Side-chain replacements in an antibody Fv directed at an L7ae-like protein

The target is the 50S ribosomal protein L7ae-like protein of a Clostridiaceae bacterium.

Target sequence: MLDALKRMDKVIGIKEARKAAEANRLESLIIANDADLRVVGQLKQLCEQQGVPVHRADSMKQLGRAAGIDVGASVVGILAEQKEN

Starting Fv, numbered sequentially along each chain: VH: DVQLQESGPGLVKPSQSLSLTCSVTGYSISTSIRWSWIRQFPGNKLEWMGYISYSGSTEFNPSLKSRFSITRDTSKNQFFLKLNSVTTEDTATYYCTREGDKRRSFEFWGQGTSVTVSS VL: DIQLTQTTSSLSASLGDRVTISCRASQDLFGFLNWYQQKPDGTVKLLIYYASYLQSGVPSRFTASGSGRDYSLAISNLEQEDIATYFCQQFISDPWTFGGGTKLEIK

This is the structural model for those sequences.
Amino acid sequence: MLDALKRMDKVIGIKEARKAAEANRLESLIIANDADLRVVGQLKQLCEQQGVPVHRADSMKQLGRAAGIDVGASVVGILAEQKEN
Amino acid sequence: DVQLQESGPGLVKPSQSLSLTCSVTGYSISTSIRWSWIRQFPGNKLEWMGYISYSGSTEFNPSLKSRFSITRDTSKNQFFLKLNSVTTEDTATYYCTREGDKRRSFEFWGQGTSVTVSS
Amino acid sequence: DIQLTQTTSSLSASLGDRVTISCRASQDLFGFLNWYQQKPDGTVKLLIYYASYLQSGVPSRFTASGSGRDYSLAISNLEQEDIATYFCQQFISDPWTFGGGTKLEIK
Repeated sequence: MLDALKRMDKVIGIKEARKAAEANRLESLIIANDADLRVVGQLKQLCEQQGVPVHRADSMKQLGRAAGIDVGASVVGILAEQKEN
Repeated sequence: DVQLQESGPGLVKPSQSLSLTCSVTGYSISTSIRWSWIRQFPGNKLEWMGYISYSGSTEFNPSLKSRFSITRDTSKNQFFLKLNSVTTEDTATYYCTREGDKRRSFEFWGQGTSVTVSS
Repeated sequence: DIQLTQTTSSLSASLGDRVTISCRASQDLFGFLNWYQQKPDGTVKLLIYYASYLQSGVPSRFTASGSGRDYSLAISNLEQEDIATYFCQQFISDPWTFGGGTKLEIK
């Protein structure tokens, strides 16, 4: 039930999500409500500037579980599919 | 201007196969997008049936898996559904769709074609 | 499968009104929800993607919000062209599923 994001192409954590955003590889961003705003704020702003949808999850524990990992996650970045061949 | 148009028989007898064509103009079906079939039953319920991707890979709704297939002809820019062993419960309006540039939405829809399964 | 429940199957309102259409999911969607408009002639178009983002060409009187399991579509300043059935659709998990629809009529 809570593993909904597990099968999506994704990156987990702020560093990997920032790399993906900078490379224009993010389709969307999910941020946990209990994540430290100092830590996630710059990433959130970058995604908003790029027109990447940003959503909130209830907690880092919930988001980590939904992403299929044993620990909490402050962010999960959903990866966009490759553009035209 | 992407356009999709469904075509095929409007009446099919039970136990036969339903075949429909989606003709696409203004965009190549081999480009990095997914192409779906969606049907709408009497009473408005919508059901995603499956997709064929730009590379030809497919994914189907488990409810239809053994009866349903999607194929394509990239030279004609068309993709097809085939639904075997139909019953009256397969009576529906069938739509073909293209995924949007932003993944995982059905951004472009065909006009829909009505199919009745009846003796 | 994820169930999407649109509790109101039909509603009637007046020109200029504001209405809200609800969609409740059987599990958290994390914003992976779209809204579609189906006109009486059967034509369908995307209104909202990722729960709250307005599709290009859709009037700004359409707005949407939600998180977790609860999502809504609001239509302000209702116009005659808004006569349609509105569907939510989740895209977080296969098979992708739709709500049962809410038919809007304008009296």

All structures and outcomes here are computed predictions, and none has been tested by experiment.

The first step combines VH Arg104 to Asn with VL Phe30 to Leu. The arginine, in CDR-H3, forms a salt bridge with target Glu27, and the phenylalanine, in CDR-L1, rests against target Ile30, Ala57, Gln62 and Ala66. With both replacements present, the binder's predicted hold on the target loosens greatly. No reliable binding arrangement emerges, so the lost charge, the lost ring or both may be responsible.

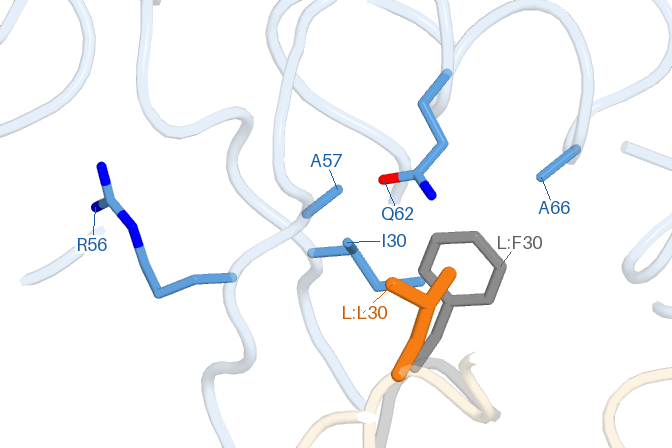
VL Phe30 to Leu beside target Ile30, Ala57, Gln62 and Ala66, with the old side chain gray, the new one orange and target residues blue. The close-ups each come from a single predicted structure, whose polar contacts are dashed; some don't hold up in repeat predictions, and the text doesn't count them.

The second step replaces VH Glu99, a CDR-H3 residue lying close to the equally negative target Glu81, with Arg. Our model suggests that this enhances recognition of the target, and the variant becomes the parent sequence. Arg99 forms a salt bridge with Glu81, probably turning repulsion into attraction. VH Tyr54 and Arg104 also gain hydrogen bonds to the backbone of target Glu84 and Leu79, respectively.

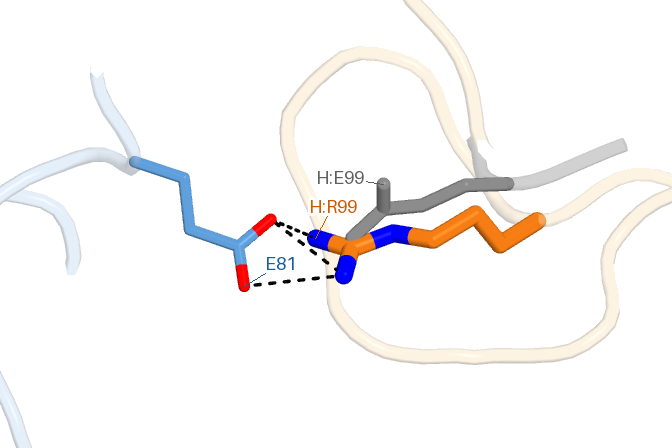
VH Glu99 to Arg, with target Glu81.

The third step is VH Ser55 to Ala in CDR-H2, where the serine hydrogen-bonds to target Glu84. With the parent sequence as the baseline, predicted affinity stays about level, and the replacement is not kept. Alanine still touches Glu84, so the missing hydrogen bond appears dispensable.

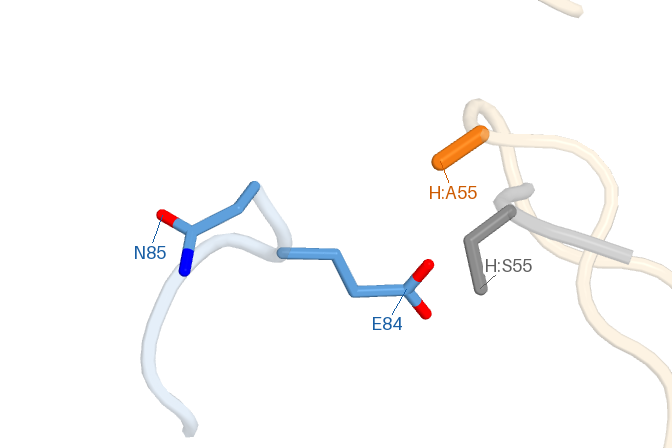
VH Ser55 to Ala, with target Glu84 and Asn85.

The fourth step pairs VH Tyr54 to Asn with VL Asp28 to Glu. The tyrosine lies against target Lys83 and Glu84, bonding to the latter's backbone, while the aspartate hydrogen-bonds to target Gln62. There is reason to expect binding that is neither stronger nor weaker, and the parent sequence stands. Asn54 only grazes its neighbors, and Glu28 keeps the Gln62 bond but sits near the negative target Asp58. Unless the effects cancel, both positions seem tolerant.

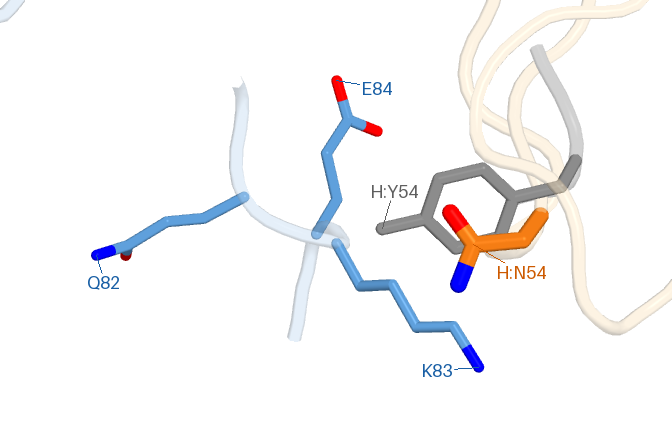
VH Tyr54 to Asn, with target Gln82, Lys83 and Glu84.

The fifth step makes VH Ser57 to Lys and VL Tyr53 to Val. The serine hydrogen-bonds to target Glu84, and the tyrosine, in CDR-L2, contacts target Pro53 and bonds to the backbone of target Val54. The pair enhances predicted affinity and enters the parent sequence. Lys57 makes only slight contact with Glu84, Val53 retains Pro53, and VL Tyr50 gains a backbone hydrogen bond with target His55. The smaller valine may let its loop settle closer, or the lysine may suit the acidic surroundings, but their contributions cannot be separated.

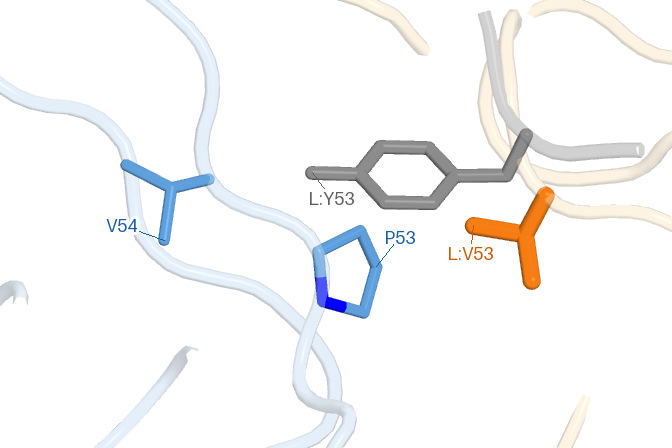
VL Tyr53 to Val, with target Pro53 and Val54.

The sixth step combines VL Phe30 to Ile with VL Val53 to Tyr. Phe30 now touches target Leu5 as well as Ile30, Ala57, Gln62 and Ala66, while Val53 meets target Pro53. Provided both are replaced, the modelled hold loosens sharply, and the variant is dropped. Tyr53 recovers its bond to target Val54, but of the ring's partners the isoleucine keeps only target Ile30. It probably cannot span this largely nonpolar patch.

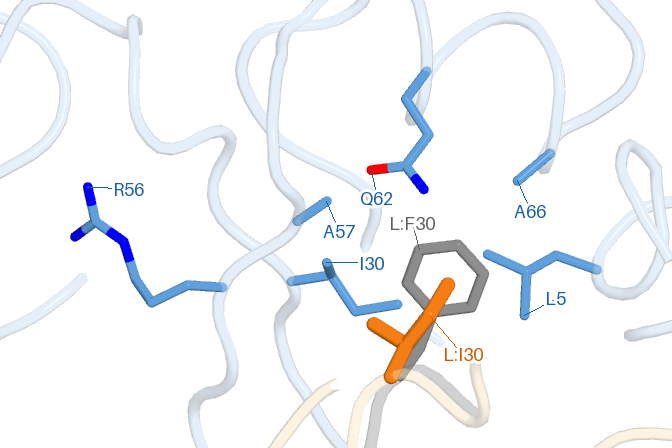
VL Phe30 to Ile, with target Leu5, Ile30, Ala57, Gln62 and Ala66.

The seventh step makes VH Arg99 to Gln and VL Tyr50 to Asp. Arg99 pairs with target Glu81, and Tyr50, in CDR-L2, covers target Glu27, Ser28, Pro53 and His55. Our model suggests that the combination severely hinders recognition, so it is discarded. The complex cannot be placed with confidence. Plausible causes are the lost salt bridge and the exchange of a broad ring for a negative charge near Glu27.

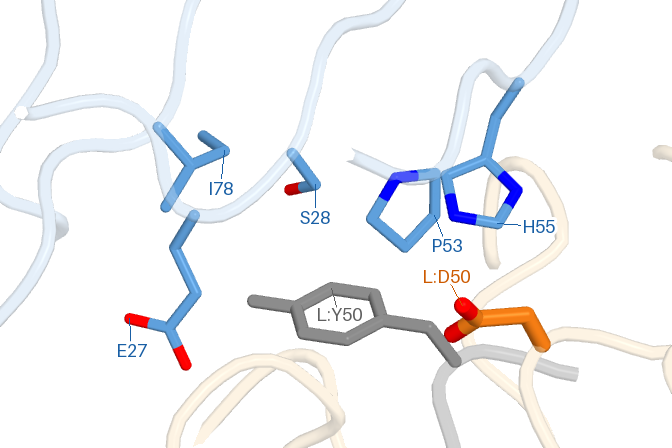
VL Tyr50 to Asp, with target Glu27, Ser28, Pro53 and His55.

The eighth step replaces VL Gly31, a CDR-L1 residue that just brushes target His55, with Phe. Relative to the parent sequence, this lowers predicted affinity and is not adopted. The ring reaches target His55 and Arg56, but VL Asp28 loses its bond to target Gln62 and VL Phe30 loses target Ile30. The added bulk seems to push the loop out of position.

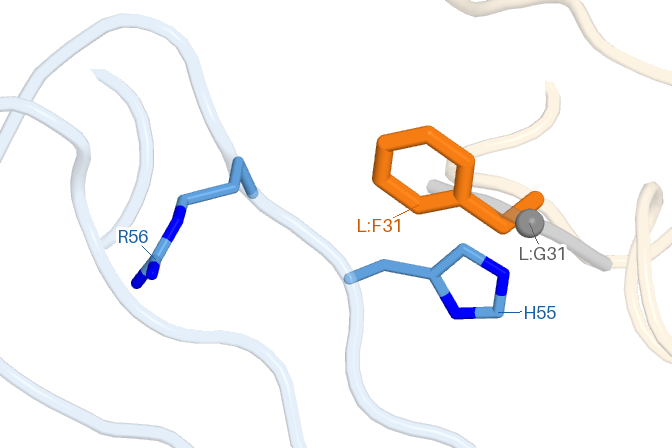
VL Gly31 to Phe, with target His55 and Arg56.

The ninth step joins VL Gly31 to Phe with VH Thr31 to Ser, a CDR-H1 position in marginal contact with target Lys83. Binding is expected to be weaker, and the parent sequence is retained. Ser31 has no lasting contact, and CDR-L1 suffers the same losses despite a new salt bridge between VH Arg34 and target Glu84. The phenylalanine is the likely cause, since it behaves similarly alone.

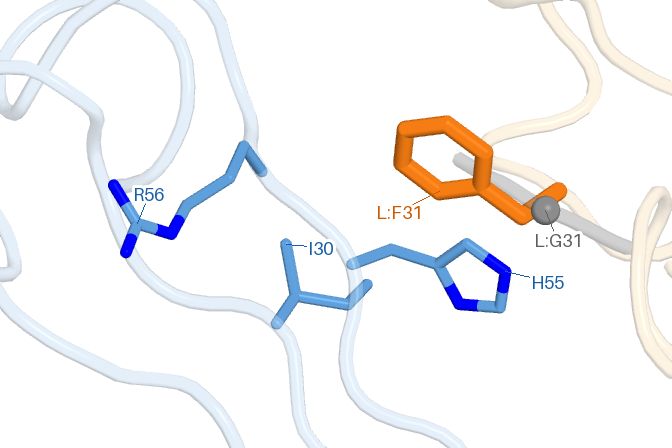
VL Gly31 to Phe, with target Ile30, His55 and Arg56.

The tenth step changes VL Phe30 to Ile and VL Gly31 to Phe, altering the ring on the nonpolar patch and the glycine beside target His55. The pair greatly reduces predicted affinity and is set aside. Ile30 of VL touches only target Met1 and Leu5, while Phe31 meets His55. The bonds from VL Asp28 to target Gln62 and from VH Arg104 to target Glu81 disappear. The decline exceeds that of Phe31 alone, which points to a separate cost of losing Phe30.

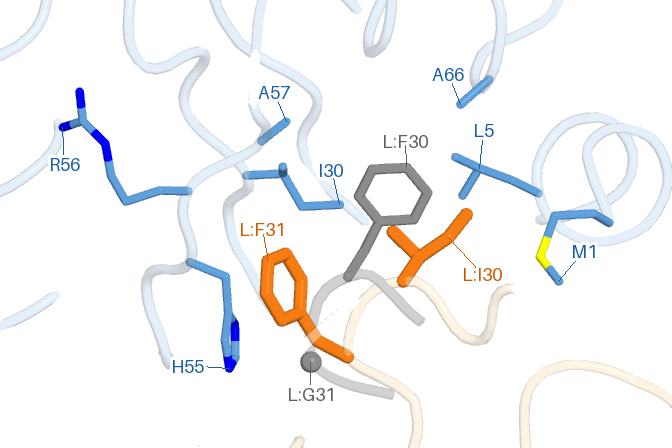
VL Phe30 to Ile and Gly31 to Phe, with target Met1, Leu5, Ile30, His55 and Arg56.

The eleventh step makes VH Arg103 to Asn and VL Phe32 to Met. The arginine scarcely reaches target Glu27, whereas the phenylalanine, in CDR-L1, sits against target Leu5, Met8 and Ile78. With these replacements, the predicted hold tightens, and both join the parent sequence. Asn103 has no persistent contact, Met32 keeps the same partners, and VH Lys57 settles against target Glu84. Flexible methionine may fit the hydrophobic surface better, but the contacts do not show which replacement helps.

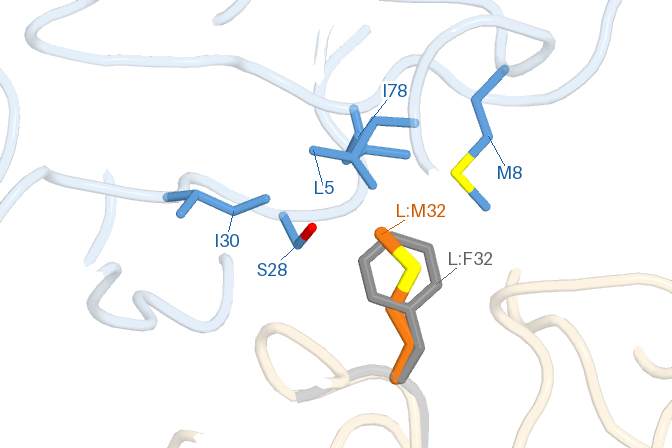
VL Phe32 to Met, with target Leu5, Met8 and Ile78.

The twelfth step is VH Arg104 to Phe. The arginine now forms salt bridges with target Glu27 and Glu81 and bonds to the backbone of target Leu79. Our model suggests that the replacement hinders recognition, and it is not kept. Phe104 lies against target Met8 and Glu81, and VL Asp94 gains a salt bridge with target Arg7. These contacts apparently cannot make up for a positive charge between the glutamates.

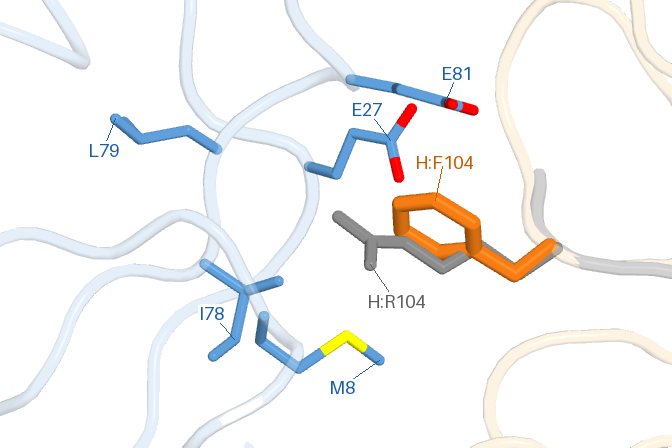
VH Arg104 to Phe, with target Met8, Glu27, Leu79 and Glu81.

The thirteenth step combines VL Gly31 to Tyr and VL Val53 to Phe, at positions bordering target His55 and Pro53, respectively. Against the parent sequence, computed affinity falls steeply, and neither is retained. Both rings contact His55, and Tyr31 bonds to the backbone of target Arg56, but VH Arg104 loses target Glu81. Crowding along this strand may shift the whole Fv.

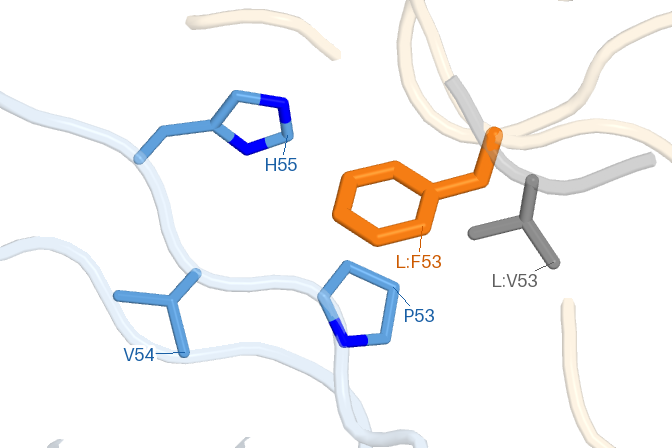
VL Val53 to Phe, with target Pro53, Val54 and His55.

The fourteenth step returns VH Arg99 to Glu and VL Val53 to Tyr, changing the partners of target Glu81 and Pro53. There is reason to expect weaker binding, so the parent sequence stays. Tyr53 regains its bond to the backbone of target Val54, while Glu99 again faces Glu81. Renewed repulsion fits the second step, although the tyrosine may contribute.

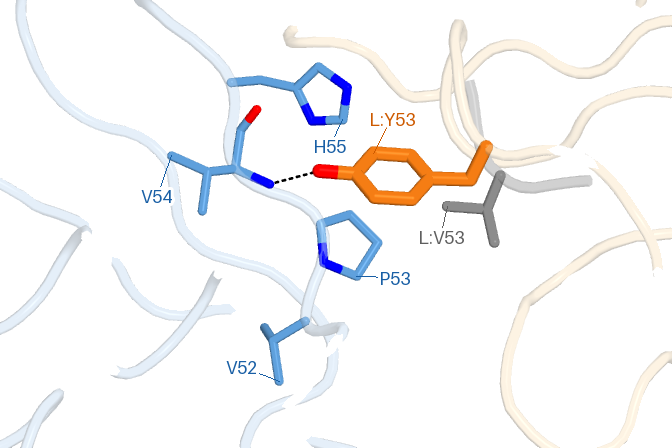
VL Val53 to Tyr, with target Pro53, Val54 and His55.

The fifteenth step pairs VH Arg104 to Gln with VL Tyr50 to Phe. The arginine bridges target Glu27 and Glu81, and the tyrosine now hydrogen-bonds to Glu27 as well. The pair strongly reduces predicted affinity and is discarded. Gln104 retains only a hydrogen bond to Glu27, and Phe50 preserves the ring's packing and backbone bond but not the bond to Glu27. Poorer pairing of the target's acidic groups is the likely explanation.

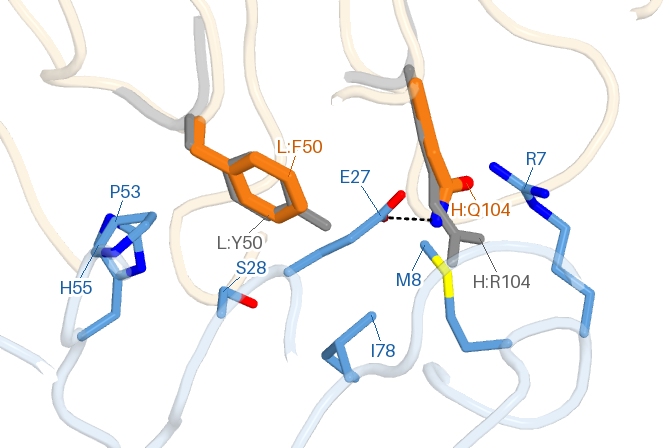
VL Tyr50 to Phe and VH Arg104 to Gln, with target Glu27, Ser28, Pro53 and His55.

The sixteenth step is VL Asp28 to Gln. The aspartate bonds to target Gln62 and lies near the like charge of target Asp58. With glutamine present, the predicted hold is about the same, and the parent sequence is unchanged. The Gln62 bond survives and the charge conflict disappears, while VL Gln27 loses target Met1. The repulsion was probably minor, or its relief is offset.

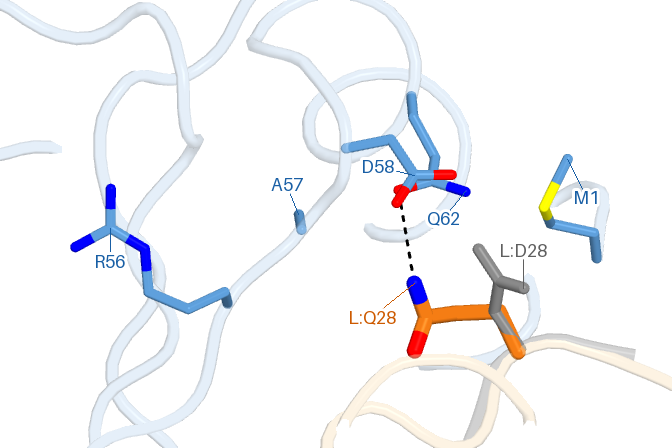
VL Asp28 to Gln, with target Met1, Asp58 and Gln62.

The best design comes from the eleventh step and carries VH Glu99 to Arg, Ser57 to Lys and Arg103 to Asn, with VL Phe32 to Met and Tyr53 to Val. Its interface is modelled with confidence, and its predicted binding is far better than that of the starting Fv.

Final sequence: VH: DVQLQESGPGLVKPSQSLSLTCSVTGYSISTSIRWSWIRQFPGNKLEWMGYISYSGKTEFNPSLKSRFSITRDTSKNQFFLKLNSVTTEDTATYYCTRRGDKNRSFEFWGQGTSVTVSS VL: DIQLTQTTSSLSASLGDRVTISCRASQDLFGMLNWYQQKPDGTVKLLIYYASVLQSGVPSRFTASGSGRDYSLAISNLEQEDIATYFCQQFISDPWTFGGGTKLEIK

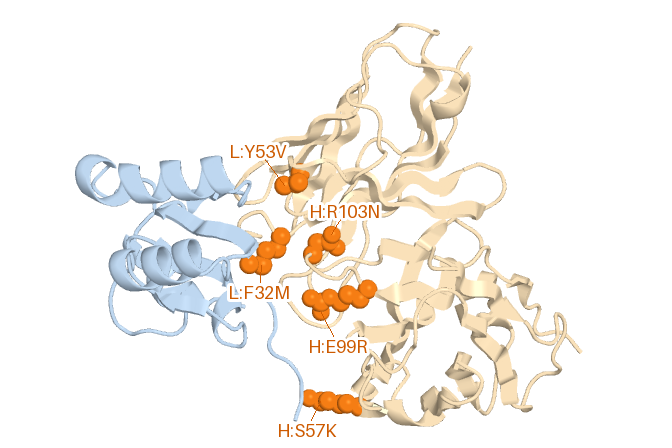
The final complex, with the target pale blue, the binder pale orange and side chains that differ from the start as orange spheres.

The predictions favor positive charge facing target Glu27 and Glu81, supplied by VH Arg99 and Arg104 alongside VH Arg34. They also favor hydrophobic coverage of target Leu5, Met8, Ile30, Ala66 and Ile78, with an aromatic ring at VL 30 and methionine suitable at VL 32. Tyrosine at VL 50 and the compact valine at VL 53 suit the surface around target Pro53, though neither is tested alone. VL 28 accepts Asp, Glu or Gln as a partner for target Gln62, and VH 54 and 55 appear forgiving. The changes to avoid are an acidic residue near target Glu81, loss of the charge at VH 104, a smaller aliphatic residue at VL 30, and a bulky ring in place of VL Gly31.